Mutating a minibinder against a DinB-like domain-containing protein

The target is a DinB-like domain-containing protein from Entotheonella.

Target sequence: MVQPEAFLVMVNNALDGMLRILEELGDDRVNQRPDLPEANSPYIIMAHCVGLTHYWIGRVCAGRPYARDRDGEFRAHGSLAEMQQAVRDLQGHLAEDIKQVKIDQPAAGELDGRHQDLHHLKQGDFLMRCFKELAQHHGHMDITRDILQRG

Starting binder sequence: MSEETYEKNKEIAYAYMEYLSEDDRKIVEDFIDSGVLKENGEKVRQIVENFNFEAMIKEFTISYEGKDFVIRGSLRFIYKMLFLFNILLQ

Every structure and binding outcome here is a computed prediction, untested by experiment.

Is binding increased, decreased or unchanged when the starting binder takes Tyr16→Asn/Phe51→Ile/Lys80→Asn?

Prediction: Greatly decreased. In the starting binder, Tyr16 lies against target Leu36, Pro37, Ile143 and Ile147 and hydrogen-bonds to the target's backbone, Lys80 forms a salt bridge with target Asp146, and Phe51 grazes target Met128. The mutant cannot be placed reliably. Short, neutral asparagines probably replace neither the ring nor the charge, though no single mutation can be blamed.

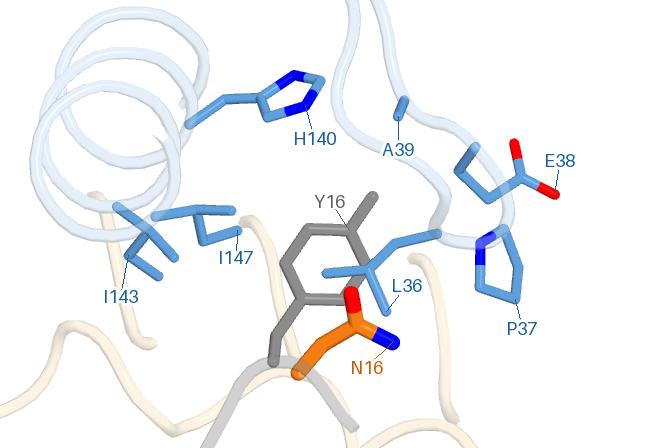
Tyr16→Asn laid onto the earlier pose, with the old side chain gray, the new one orange, and target residues including Leu36, Pro37 and Ile143 blue. These views use one predicted model apiece and draw its polar contacts as dashes; the text goes by what most predictions agree on, which may be fewer bonds.

Does binding survive Tyr19→Phe/Glu49→Lys/Phe83→Val intact?

Prediction: No, it weakens sharply, and no dependable bound arrangement emerges. Beforehand, binder Tyr19 meets target Ile147 and Arg150, while binder Phe83 covers target Gly139, His140 and Ile143. Valine may leave that patch underfilled, and a lysine at binder position 49 could repel nearby target Lys132. The starting binder remains the working design.

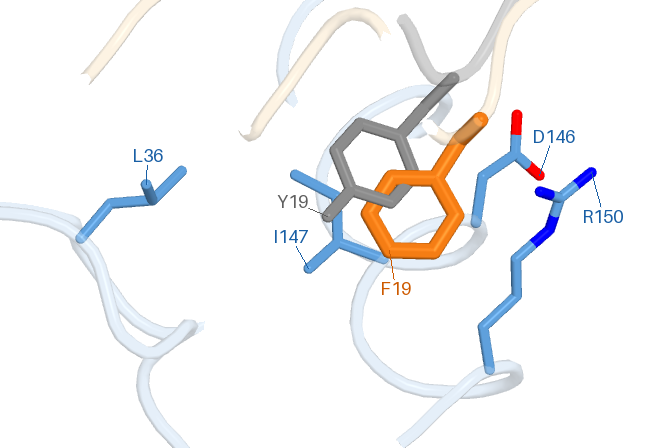
Tyr19→Phe beside target Leu36, Asp146, Ile147 and Arg150.

With Tyr16→Trp, is binding tightened or loosened?

Prediction: Tightened, by the look of it. On the binder's first helix, tryptophan keeps the hydrogen bond to the backbone of target Pro37 and loses the one to Ala39. It still rests on target Leu36, Ile143 and Ile147, and now packs against Ala39 and His140 in place of Pro37. The larger ring seems to fill this mostly nonpolar site better. This mutant becomes the working design.

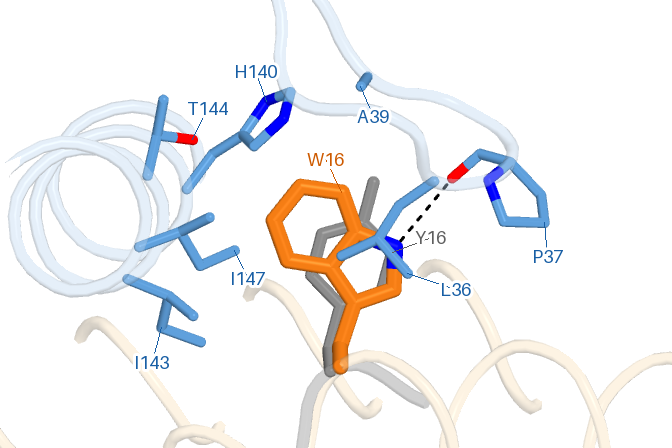
Tyr16→Trp among target Leu36, Pro37, Ala39, His140, Ile143 and Ile147.

What verdict describes the binding consequence of Tyr19→Leu/Asn86→Gln?

Prediction: Decline, and a steep one. In the working design, Tyr19 touches target Leu36, Ile147 and Arg150, and Asn86, on the fourth helix, touches target Gln136. Losing the broad aromatic face may matter, but the mutant's placement is uncertain and the two effects cannot be separated.

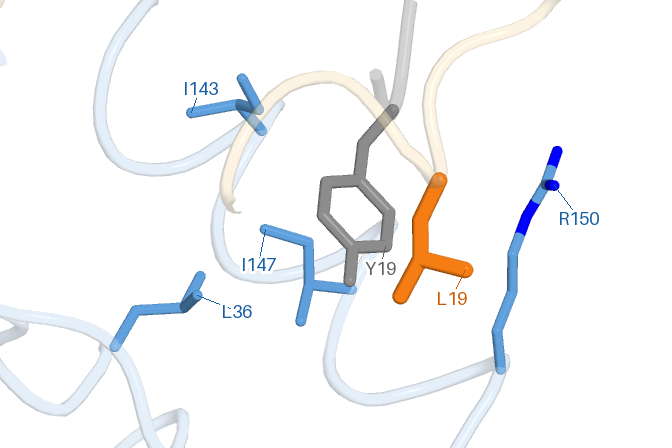
Tyr19→Leu near target Leu36, Ile143, Ile147 and Arg150.

How does Met56→Phe alter the way the binder recognises the target?

Prediction: Recognition is essentially unchanged. Methionine in this binder loop only brushes target Met10, whereas phenylalanine settles against it, and binder Val48 gains contact with target Lys132. The extra packing brings no evident benefit, so the working design keeps Met56.

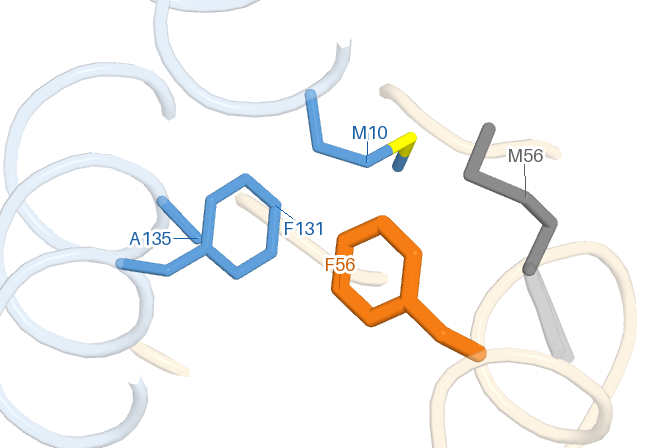
Met56→Phe near target Met10, Phe131 and Ala135, with the old binder laid onto the new pose.

Could Leu20→Ile/Lys80→Arg/Phe83→Met weaken the interaction?

Prediction: Yes, it likely weakens it severely. All three original binder residues touch target Ile143, and Lys80 also pairs with target Asp146. Each mutation preserves charge or hydrophobicity, yet the mutant has no convincing docked position, suggesting that shape matters somewhere in this cluster.

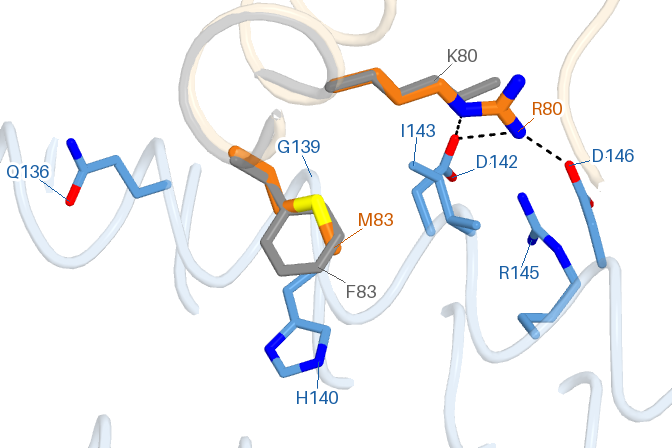
Lys80→Arg/Phe83→Met by target Gly139, His140, Asp142, Ile143 and Asp146.

Does Val48→Phe/Phe53→Asn leave binding increased, decreased or unchanged?

Prediction: About unchanged. On the binder's third helix, Val48 skims target Lys132, and Phe53 lies against target Met10, Met128, Phe131 and Lys132. Neither replacement holds a lasting contact, so this patch appears dispensable in this design. The mutations are not carried forward.

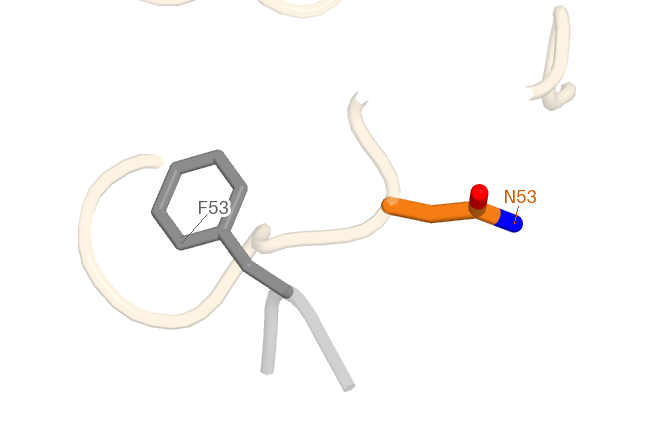
Phe53→Asn, with the old binder laid onto the new pose and no target residue close enough to draw.

Does binding stay intact with Phe53→Lys?

Prediction: Yes, more or less intact. Lysine only grazes target Met10 and Met128, binder Leu20 and Leu82 lose packing, and binder Arg45 comes near the like charge of target Lys132. These contacts do not explain the tolerance. The working design keeps Phe53.

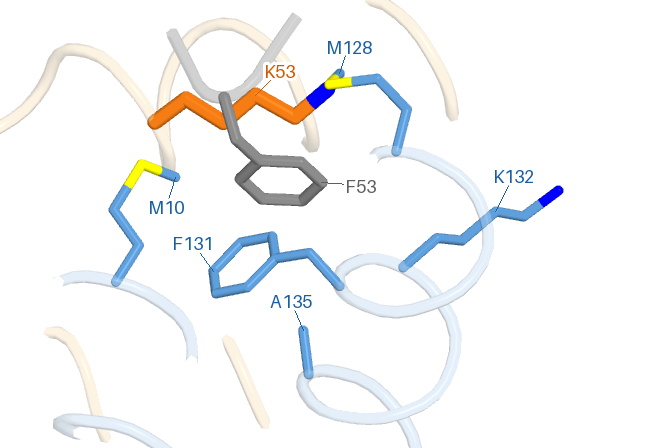
Phe53→Lys beside target Met10, Met128, Phe131 and Lys132.

Does Phe53→Thr/Tyr79→Trp/Leu82→His tighten or loosen binding?

Prediction: Much loosened, it appears, with no trustworthy model of the complex. On the binder's fourth helix, Tyr79 ordinarily meets target Ala135 and His138, and Leu82 meets target Ala135 and Gln136. Since position 53 has tolerated other polar residues, suspicion falls on the bulkier tryptophan or the more polar histidine, though neither is tested alone.

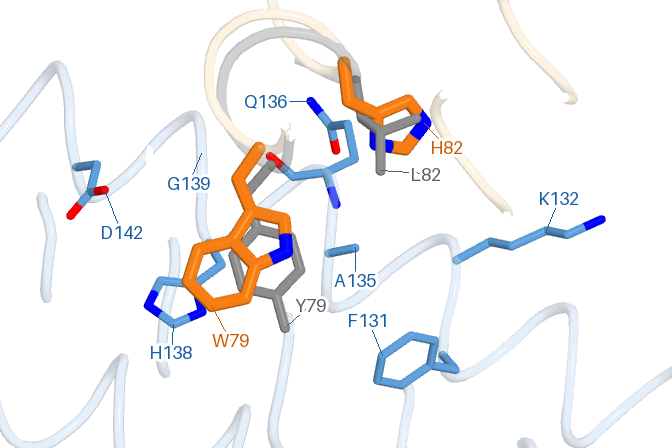
Tyr79→Trp/Leu82→His near target Ala135, Gln136, His138 and Gly139.

What is the binding consequence of Asn52→Ala/Asn86→His?

Prediction: Improvement. Binder His86 keeps the asparagine's packing against target Gln136 and adds a hydrogen bond to it. Binder position 52 trades a light touch on target Met128 for light touches on Met10 and Phe131. Binder Phe53, Leu84 and Ile87 gain target Val2, Ile143 and Glu38 respectively, while binder Leu82 leaves target Gln136. The hydrogen bond plausibly helps, but the credit belongs to the pair, and both join the working design.

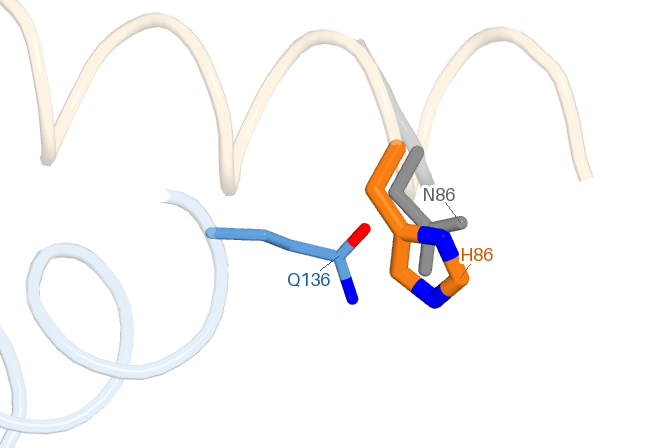
Asn86→His beside target Gln136.

How does Glu7→Gln/Glu42→Asp/Ala55→His alter recognition of the target?

Prediction: Recognition improves. Binder positions 7 and 42 make no persistent target contact before or after. In the binder loop, His55 reaches target Met10, which alanine does not. A ring against methionine's flexible, sulfur-bearing side chain is a reasonable explanation, although this mutant does not isolate it. All three mutations are carried forward.

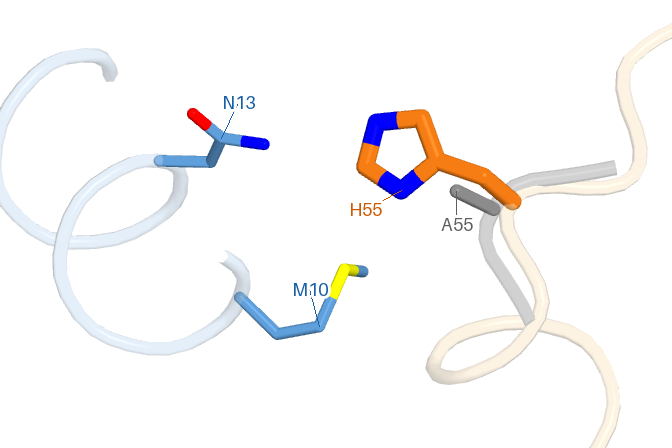
Ala55→His near target Met10 and Asn13.

Could Glu49→Asp/Met56→Phe/Tyr79→Glu weaken the interaction?

Prediction: Yes, it likely does. Binder Asp49 retains the salt bridge to target Lys132 but not the packing, and Phe56 finds no stable partner. Binder Glu79 still meets target Ala135 and His138, even hydrogen-bonding to the latter, but brings negative charge close to target Asp142. Repulsion may contribute, as may the lost contacts of binder His55, Lys80 and Phe83 with target Met10, Asp146 and Gly139 respectively.

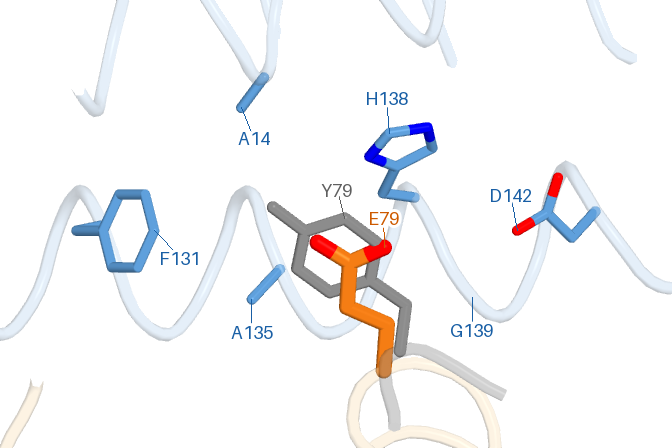
Tyr79→Glu among target Ala135, His138, Gly139 and Asp142.

Is binding increased, decreased or unchanged by His55→Val?

Prediction: Greatly decreased. The binder's histidine rests on target Met10, whereas valine makes no sustained contact. Like alanine, it is probably too short to reach, which supports a role for His55 in the earlier gain. The working design keeps the histidine.

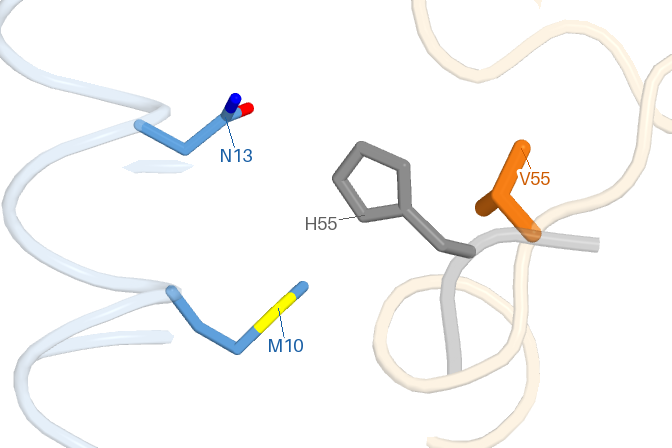
His55→Val near target Met10 and Asn13.

Does binding survive Met56→Phe/Glu59→Ser/Phe69→Pro intact?

Prediction: Yes, roughly intact. Binder strand positions 59 and 69 have no steady hold on the target in either form. Binder Phe56, unlike the methionine, lies against target Met10 and Asn13, while His55 lets go of that Met10. Binder Ile57 and Phe60 also pick up target Val2 and Val9. The new packing may offset the loss, and the working design stays as it is.

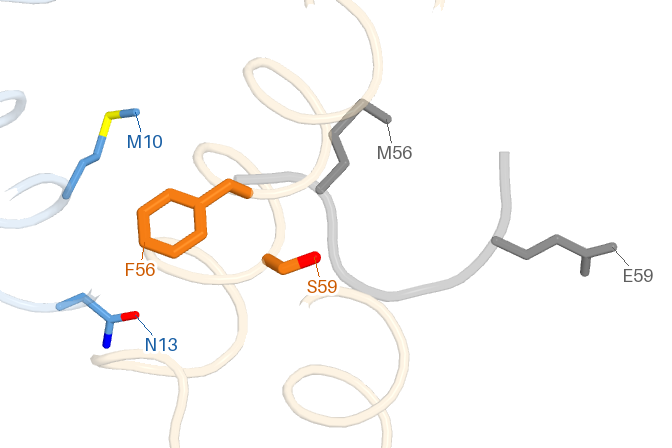
Met56→Phe/Glu59→Ser with target Met10 and Asn13, the old binder laid onto the new pose.

With Tyr79→Glu alone, is binding tightened or loosened?

Prediction: Loosened a great deal, by the look of it. Glutamate keeps the tyrosine's contacts with target Ala135 and His138 and adds a hydrogen bond to His138, but again sits near target Asp142. Binder Phe83 comes off target Gly139, and binder Leu84 off target Ile143. Repulsion and the missing ring probably outweigh the new bond.

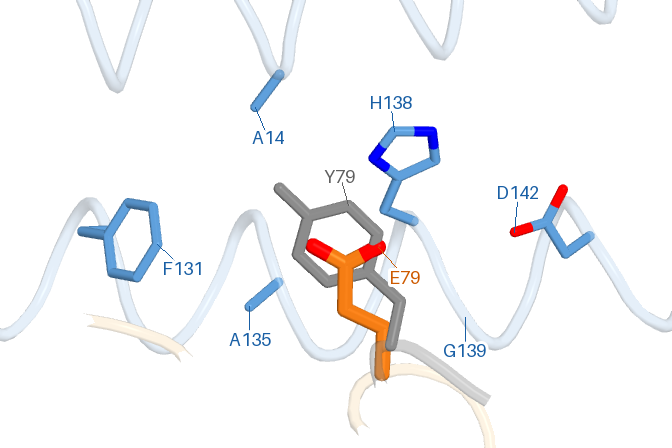
Tyr79→Glu beside target Phe131, Ala135, His138 and Asp142.

Which word sums up the binding consequence of His55→Val/Lys67→Pro/Tyr79→Glu?

Prediction: Decline. Binder Val55 loses target Met10, binder Glu79 approaches target Asp142, and strand position 67 stays out of steady contact. The drop is smaller than with either His55→Val or Tyr79→Glu alone. New packing of binder Met56 on target Met10 and Phe131, and of binder Leu82 on target Gln136, may partly compensate.

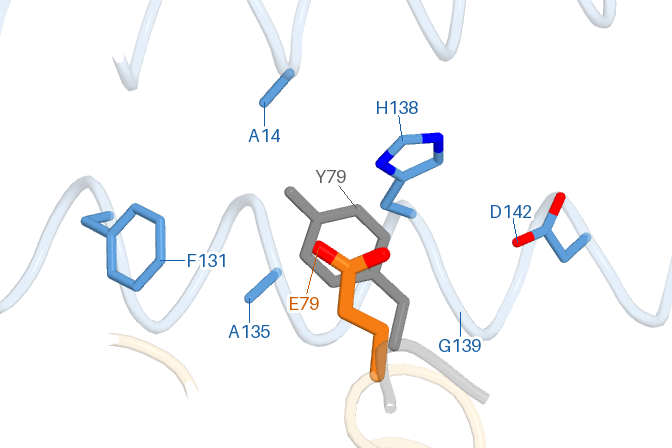
Tyr79→Glu near target Ala135, His138, Gly139 and Asp142.

What does Met56→Phe/Tyr79→Glu do to recognition of the target?

Prediction: Recognition worsens. Binder position 56 has no lasting contact either way, and Glu79 again neighbours the like charge of target Asp142. Binder Phe83 and Leu84 lose packing, and Tyr19 loses its backbone hydrogen bond with target Arg150. Binder Leu82 regains target Gln136, perhaps softening the decline relative to Tyr79→Glu alone.

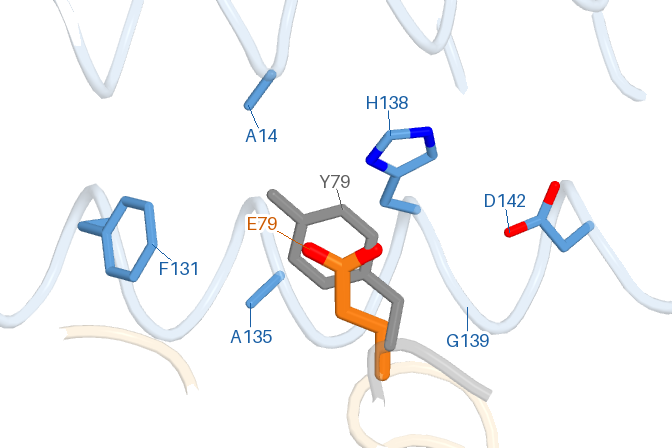
Tyr79→Glu with target Ala14, Ala135, His138 and Asp142.

Could Ala15→Leu/Phe53→Arg weaken the interaction?

Prediction: Yes, it likely weakens it drastically, leaving no credible bound position. In the working design, Ala15 just brushes target Leu36, and Phe53 nestles among target Val2, Phe7, Met10, Met128 and Phe131. Leucine could crowd the first helix's interface, or arginine could suit that oily patch poorly. Since an earlier design tolerates lysine at position 53, charge alone is not an established cause.

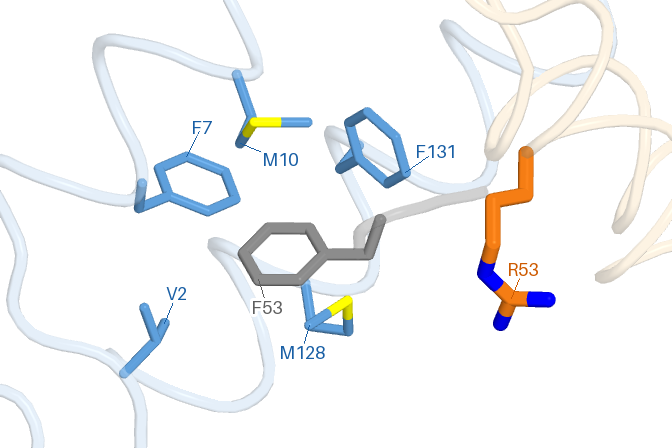
Phe53→Arg laid onto the earlier pose, among target Val2, Phe7, Met10, Met128 and Phe131.

The best design overall carries Glu7→Gln/Tyr16→Trp/Glu42→Asp/Asn52→Ala/Ala55→His/Asn86→His. Its interface is confidently modelled, and it is predicted to bind far better than the starting binder.

Final sequence: MSEETYQKNKEIAYAWMEYLSEDDRKIVEDFIDSGVLKENGDKVRQIVENFAFEHMIKEFTISYEGKDFVIRGSLRFIYKMLFLFHILLQ

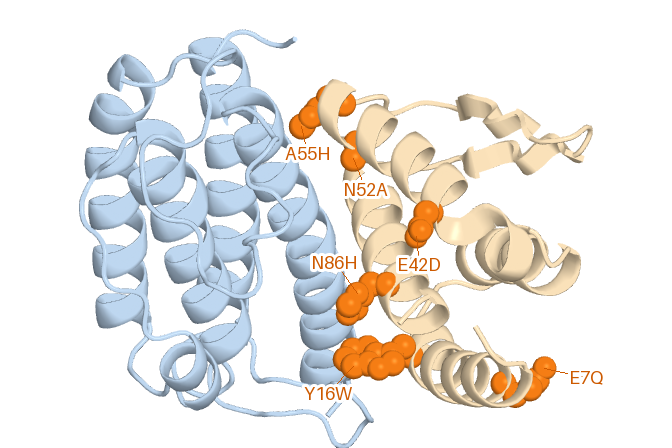
The final complex, with the target pale blue, the binder pale orange and side chains that differ from the start as orange spheres.

The predictions favor a binder that covers target Leu36, Ile143 and Ile147 with large, mostly nonpolar side chains. Binder Trp16 has the clearest support, accompanied by Tyr19, Leu20, Phe83 and Leu84. Along the binder's fourth helix, they favor tyrosine at 79 against target Ala135 and His138, positive Arg76 and Lys80 opposite target Asp142 and Asp146, and probably a hydrogen-bonding histidine at 86 for target Gln136. Target Met10 is best served by a loop residue that reaches it, such as binder His55, while the need for binder Phe53 is less certain.

They disfavor glutamate at binder position 79, beside target Asp142, and valine at binder position 55. Shrinking the binder's rings at 16, 19 or 83, or replacing its Lys80, also looks risky, although that evidence comes only from combined mutations.